# A minibinder against a Bacteroidota PqqD family protein

A strand tyrosine stood at the centre of the site on this target, a PqqD family protein from Bacteroidota. The starting 66-residue minibinder surrounded its side chain and paired with its backbone.

Target sequence: MAKFIRKNETISGQLNDDLVMVDIEKGSYFSLNSVATRIWELLENPLSPESLYDALLAEYDVTPEQCRTEVNEYLEKMKELGLIQVVV

Starting binder: MEVLLEQIGKDLFMVFIKDGEIVLQLPASIFSEEDIKEILSNPEKQKEVAEKFEKNHYVLSNFKFN

Here is the predicted structure of the unmutated complex.
Amino acid sequence: MAKFIRKNETISGQLNDDLVMVDIEKGSYFSLNSVATRIWELLENPLSPESLYDALLAEYDVTPEQCRTEVNEYLEKMKELGLIQVVV
Amino acid sequence: MEVLLEQIGKDLFMVFIKDGEIVLQLPASIFSEEDIKEILSNPEKQKEVAEKFEKNHYVLSNFKFN
Repeated sequence: MAKFIRKNETISGQLNDDLVMVDIEKGSYFSLNSVATRIWELLENPLSPESLYDALLAEYDVTPEQCRTEVNEYLEKMKELGLIQVVV
Repeated sequence: MEVLLEQIGKDLFMVFIKDGEIVLQLPASIFSEEDIKEILSNPEKQKEVAEKFEKNHYVLSNFKFN
């Protein structure tokens, strides 16, 4: 089962419920809302997408279908941006 | 454009304000103290920094969770 983990290559600051992250080398600036920030926190340790869905369904009022769809889209985008990586 | 340092919670931010609206909020720790002084006092540097980061801004807020 593939797992995801965040990379430690950004500098961040907490802005109320949102997270601001900067990749200095690329000059990239990322804004994460509270849900995106929560997922970023959960990915401090390797997690499968299924474990991630379960955690979010317990914390938020969201359908399983919506959760899987939006989380998968987020994970794909974060991987594309080089912010997370896959581990086995 | 107005640029200032603001402590927000536990983190210091460099805040860029254009026409009374915040356009950029960067963790100040990405800059050296020397660079912070240069940016705060130099309008051309302020414009340069703002353009760099606004152009490469990614918003990861597509969730509609309750």

This tyrosine, target Tyr29, lay between a sheet surface bearing Gly13, Val20 and Val22 and a helical surface bearing Val35, Ile39 and Tyr74. Nothing was assayed, so all structures and effects on binding are model predictions. Each mutant carried binder substitutions and was compared with the template, the best design at that point.

## Y58L

Binder Tyr58, in strand 4, rested against target Phe30 and Leu81 and paired with the backbone of Tyr29 and Ser31. The Y58L mutant lost predicted affinity. Leucine kept all these contacts, so they do not explain the loss, although a flat ring may cover this patch better.

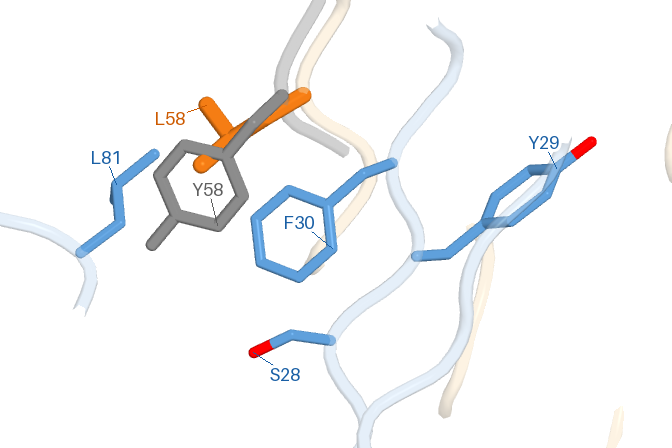
Y58L beside target Tyr29, Phe30 and Leu81, with the old side chain gray, the new one orange and target residues blue. These views use one predicted model apiece and draw its polar contacts as dashes; the text goes by what most predictions agree on, which may be fewer bonds.

## P27N

Binder Pro27, in strand 3, lay against target Ser12, Gly13 and Val20. According to the structural model, P27N greatly decreased binding. No reliable pose emerged. Asparagine probably suited this shallow surface less than a compact, nonpolar ring that also restrains the backbone.

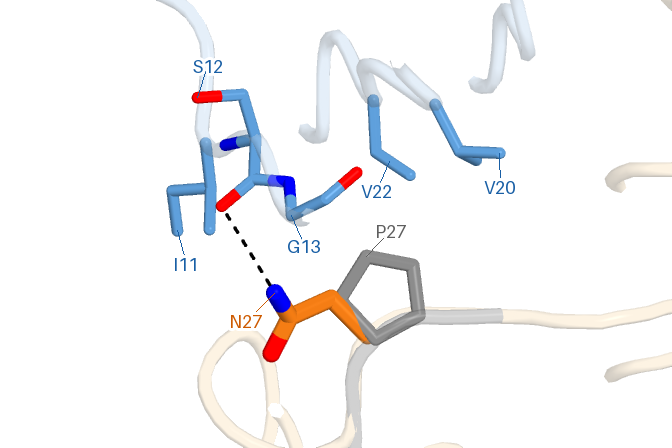
P27N with target Ser12, Gly13 and Val20.

## F63P

Binder Phe63, in the C-terminal loop, contacted target Val35, Ala36, Ile39, Glu70, Val71 and Tyr74. The predicted outcome of F63P for target engagement was essentially no change, and the template stayed. Proline kept all these partners but Val71 and added a backbone hydrogen bond to target Asn33, suggesting that a smaller nonpolar ring could serve.

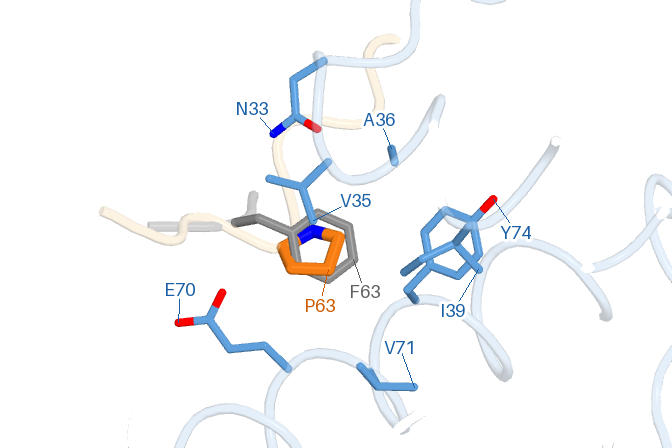
F63P among target Asn33, Val35, Ile39 and Tyr74.

## F53Y

Binder Phe53, in helix 2, touched target Val22, Gly27 and Tyr29. F53Y brought a large gain in predicted affinity and became the template. Tyrosine had the same partners and made no new hydrogen bond to the target, leaving the gain unexplained. Its hydroxyl may suit a partly exposed position.

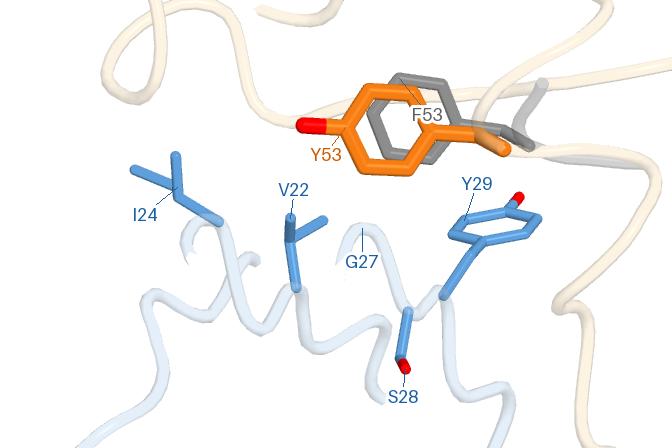
F53Y beside target Val22, Gly27 and Tyr29.

## P27I and Y53R

Binder Pro27 contacted target Ser12, Val20 and Val22, while binder Tyr53 met target Val22, Gly27 and Tyr29. In the model, P27I with Y53R sharply decreased binding. The binder could not be placed with confidence. Removing both rings around target Val22 may have disrupted the packing, but neither substitution was tested alone.

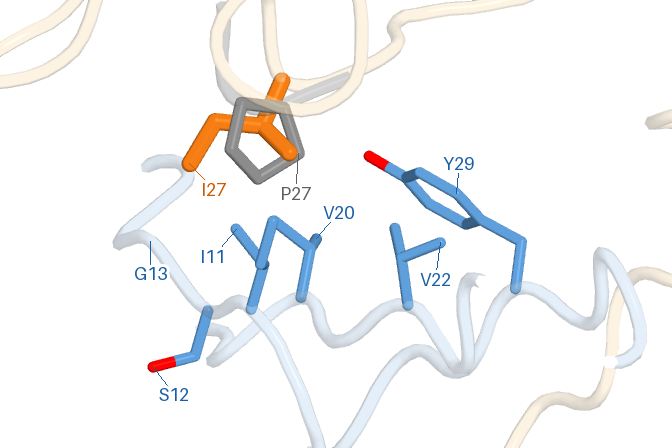
P27I near target Ser12, Val20 and Val22.

## H57I and S61N

Binder His57, in strand 4, touched target Tyr29 and hydrogen-bonded to Ser31. In the following loop, binder Ser61 touched target Asn33 and bonded to it through its own backbone. The computed outcome of H57I with S61N was improved engagement, and both entered the template.

Ile57 and Asn61 kept the packing without those hydrogen bonds, and binder Lys52 gained a bond to the backbone of target Ile24. Isoleucine's preference for strands may have helped, but the credit belongs to the pair.

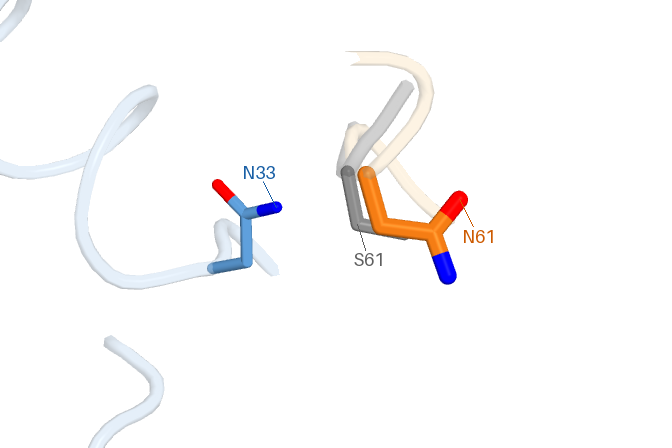
S61N next to target Asn33.

## L24T and K64Y

Binder Leu24, in strand 3, leaned on target Tyr29, and binder loop residue Lys64 met target Glu70 through packing and a backbone hydrogen bond. The mutant carrying L24T and K64Y suffered a large loss of predicted affinity. Its pose was uncertain. Reduced nonpolar cover of target Tyr29, or loss of a positive charge near Glu70, could have been responsible.

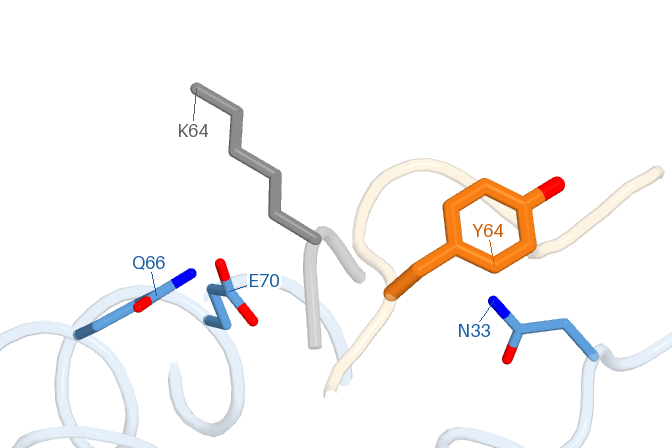
K64Y with target Asn33, Gln66 and Glu70.

## F13L and N66L

Binder Phe13, in strand 2, covered target Gly13, Gln14, Leu15 and Val20, whereas the binder's terminal Asn66 only grazed target Val35 and Tyr60. According to the model, F13L with N66L greatly weakened binding. No dependable complex was obtained. Losing the broad ring seems the likelier cause, though the two effects were not separated.

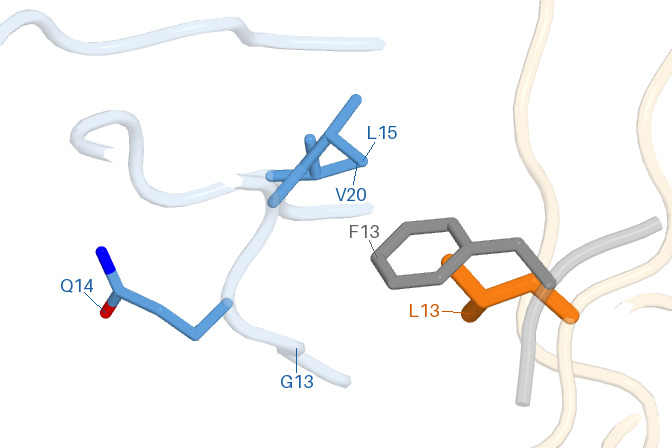
F13L over target Gly13, Gln14, Leu15 and Val20.

## F63E

Binder Phe63 still occupied the helical patch around target Val35, Ile39 and Tyr74. The predicted outcome of F63E for engagement was a large loss. Glutamate made no lasting target contact, probably because burying a charge among these nonpolar side chains is costly, a penalty that proline had avoided.

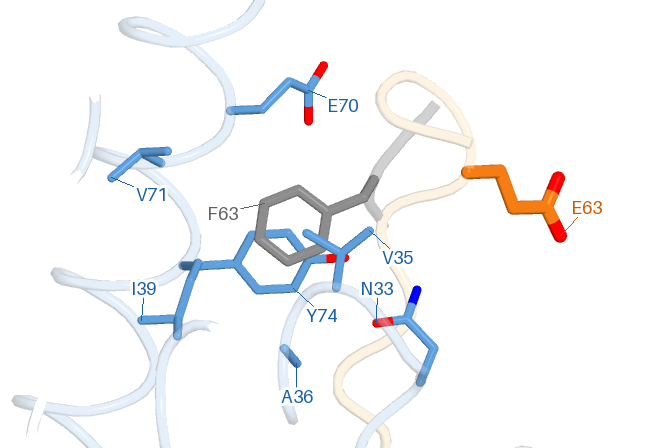
F63E with target Val35, Ile39, Glu70 and Tyr74.

## L24K and L60I

Binder Leu24 touched target Tyr29. Binder Leu60, in strand 4, contacted target Leu32 and Leu81 and paired with the backbone of Ser31 and Asn33. With L24K and L60I, predicted affinity fell steeply. Lysine still reached target Tyr29, while isoleucine kept the backbone bonds but exchanged target Leu81 for Tyr74 and Met78. Either the new charge or the altered branching may have fitted poorly.

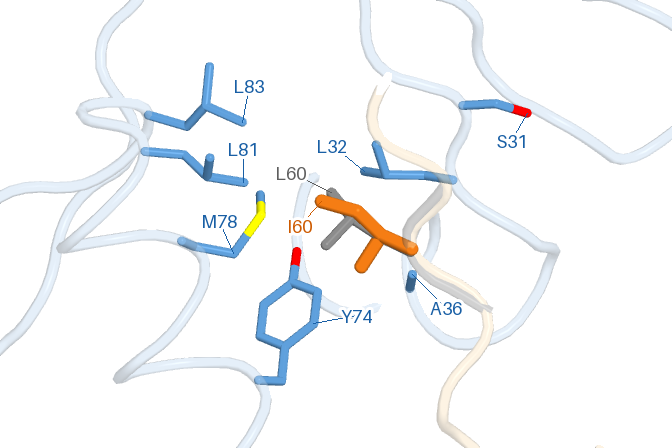
L60I among target Leu32, Tyr74, Met78 and Leu81.

## Q25M

Binder Gln25, in strand 3, lay against target Leu15, and its backbone hydrogen-bonded to target Tyr29. The model indicated that Q25M strongly decreased binding. Methionine touched both residues without that bond. Since the bond came from the backbone, the side chain's role was unclear, but the position may prefer a polar group.

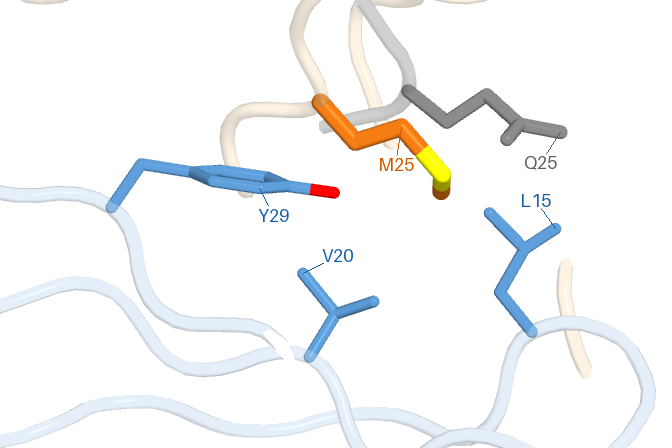
Q25M beside target Leu15, Val20 and Tyr29.

## P27S and Y53R

Binder Pro27 sat on target Ser12, Gly13, Val20 and Val22, and binder Tyr53 on target Val22, Gly27 and Ser28. For modelled engagement, the outcome of P27S with Y53R was a heavy loss. No trustworthy pose resulted. Arginine may be a poor replacement for the ring, but both mutants containing it also lacked Pro27, whose replacement alone had been damaging in P27N.

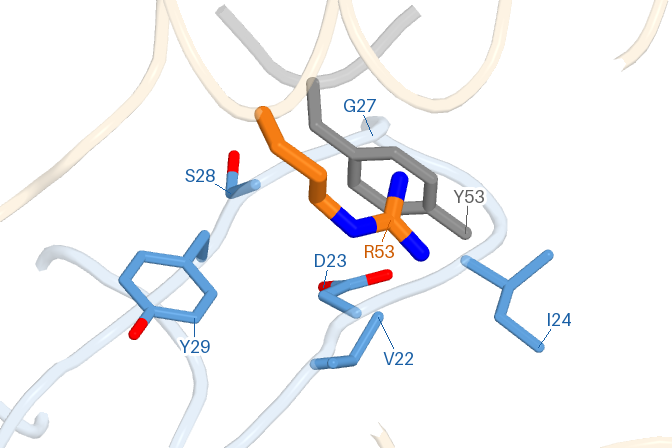
Y53R near target Val22, Gly27 and Ser28.

## I30M

Binder Ile30, in a loop, contacted target Ile11, Val22 and Ile24. The I30M mutant roughly matched the template in predicted affinity and was not carried forward. Methionine reached the same residues, suggesting that this hydrophobic patch accepts more than one shape.

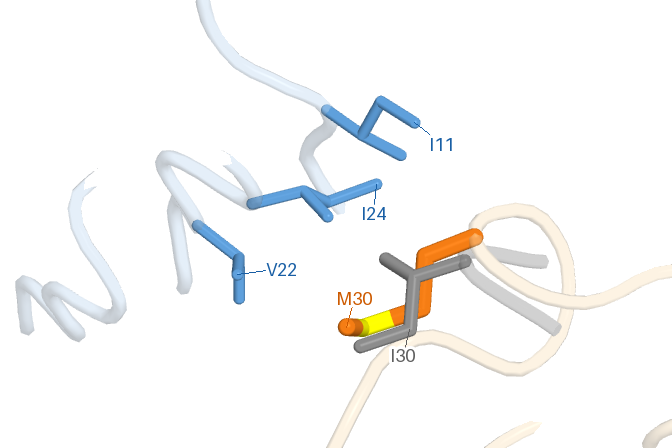
I30M against target Ile11, Val22 and Ile24.

## Y58F

Binder Tyr58 still lay against target Phe30 and Leu81. According to the structural model, Y58F left binding about the same, and tyrosine was retained. Phenylalanine preserved the packing and backbone pairing. Taken with Y58L, this suggests that the aromatic ring mattered and the hydroxyl contributed little.

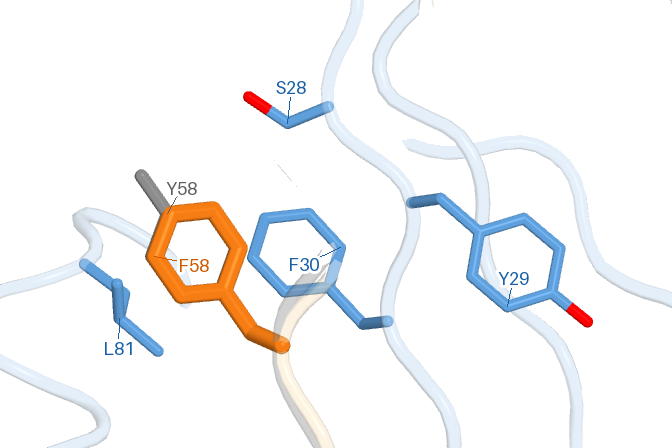
Y58F beside target Phe30 and Leu81.

## I57F

Binder Ile57 rested on target Tyr29. The computed outcome of I57F for engagement was a large loss. Phenylalanine touched target Ser31 as well as Tyr29, while binder Pro27 lost contact with target Gly13. The bulkier ring may have disturbed how the neighbouring parts of the binder were seated.

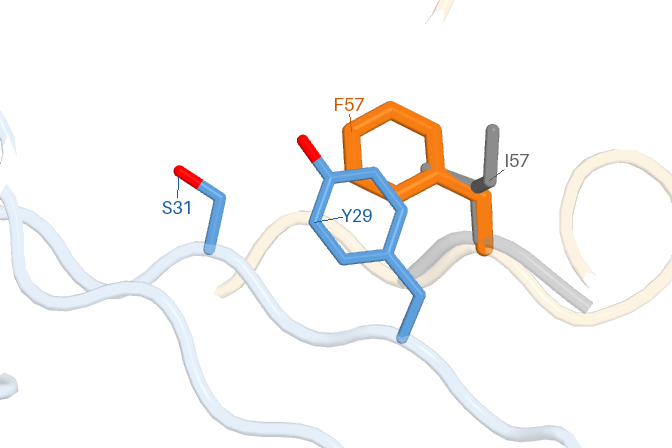
I57F with target Tyr29 and Ser31.

## Q25M and K52T

Binder Gln25 contacted target Leu15 and Tyr29. Binder Lys52, in helix 2, touched target Gly27 and hydrogen-bonded to the backbone of Ile24. Together, Q25M and K52T gave much lower predicted affinity. Methionine kept the backbone bond to target Tyr29 this time, but threonine, probably too short, lost the Ile24 bond and only brushed Gly27. Because Q25M was harmful alone, the cost of K52T remained unknown.

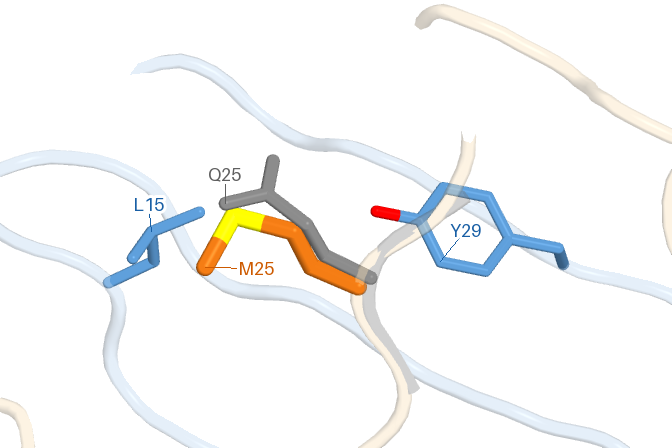
Q25M with target Leu15 and Tyr29.

## D11P

Binder Asp11, in strand 2, touched target Gly13 and hydrogen-bonded to the backbone of Gln14. In the model, D11P greatly decreased binding. Proline only skimmed target Ser12 and Gly13, although binder Lys10 gained a backbone bond to target Gln14. Proline cannot reproduce aspartate's side-chain bond and may also have distorted the strand.

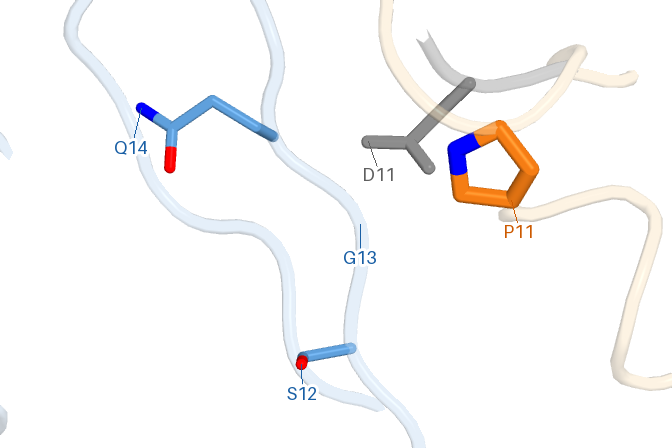
D11P near target Ser12, Gly13 and Gln14.

## L60S

Binder Leu60 nestled against target Leu32 and Leu81 while pairing with the backbone of Ser31 and Asn33. The predicted outcome of L60S was a severe loss of engagement. Serine still touched Leu32 and bonded to Ser31 and Asn33 on the target, but no longer reached Leu81. Polar bonding apparently could not replace leucine's nonpolar bulk.

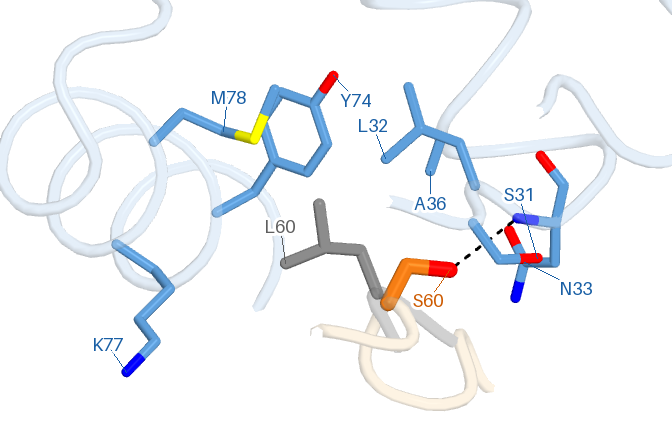
L60S with target Ser31, Leu32 and Asn33.

## F65Y

Binder Phe65, in the terminal loop, contacted target Val35, Tyr60, Val62 and Glu70. F65Y caused a large drop in predicted affinity. Tyrosine retained only target Tyr60 and the pose shifted, with binder Glu54 now pairing with the backbone of target Gly27 and Tyr29. The added hydroxyl, favorable at binder position 53, probably lacked room or a polar partner here.

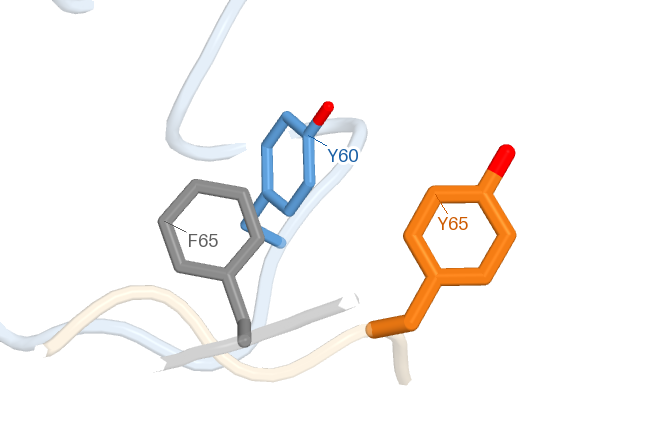
F65Y near target Tyr60, with the old binder laid onto the new pose.

## The design with F53Y, H57I and S61N

The best design carried F53Y, H57I and S61N. Its predicted binding was far better than that of the starting binder, and its interface was modelled with confidence.

Final binder: MEVLLEQIGKDLFMVFIKDGEIVLQLPASIFSEEDIKEILSNPEKQKEVAEKYEKNIYVLNNFKFN

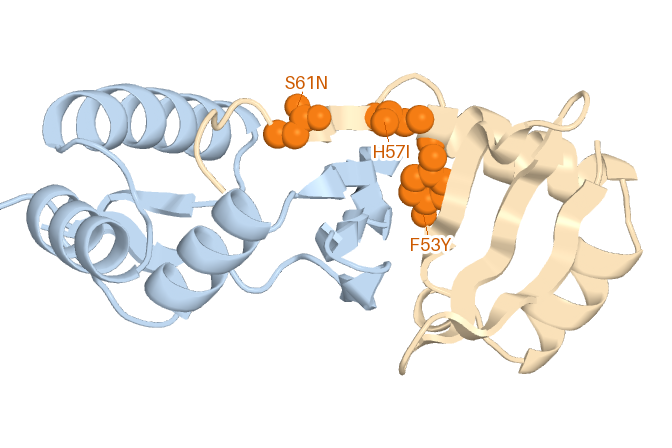
The whole final complex, with the target pale blue, the binder pale orange and the side chains changed by F53Y, H57I and S61N as orange spheres.

## What this target wants from a binder

The predictions favored a binder whose positions 56, 58 and 60 paired with the backbone of target Tyr29, Ser31 and Asn33. Along that stretch, they preferred an aromatic ring at 58, leucine at 60, and Ile57 together with Asn61.

On the target's sheet, the clearest predicted gain came from binder Tyr53, beside target Val22 and Gly27. Single substitutions also supported keeping binder Asp11, Gln25 and Pro27, whereas the case for Phe13, Leu24 and Lys52 rested on contacts and double mutants. Binder position 30 accepted isoleucine or methionine. Toward the target's helices, the predictions favored a nonpolar residue at binder position 63, either phenylalanine or proline, and phenylalanine at 65.

The binder changes they argued against were proline at 11, methionine at 25, loss of proline at 27, phenylalanine at 57, leucine at 58, a small polar residue at 60, a negative charge at 63 and a ring hydroxyl at 65.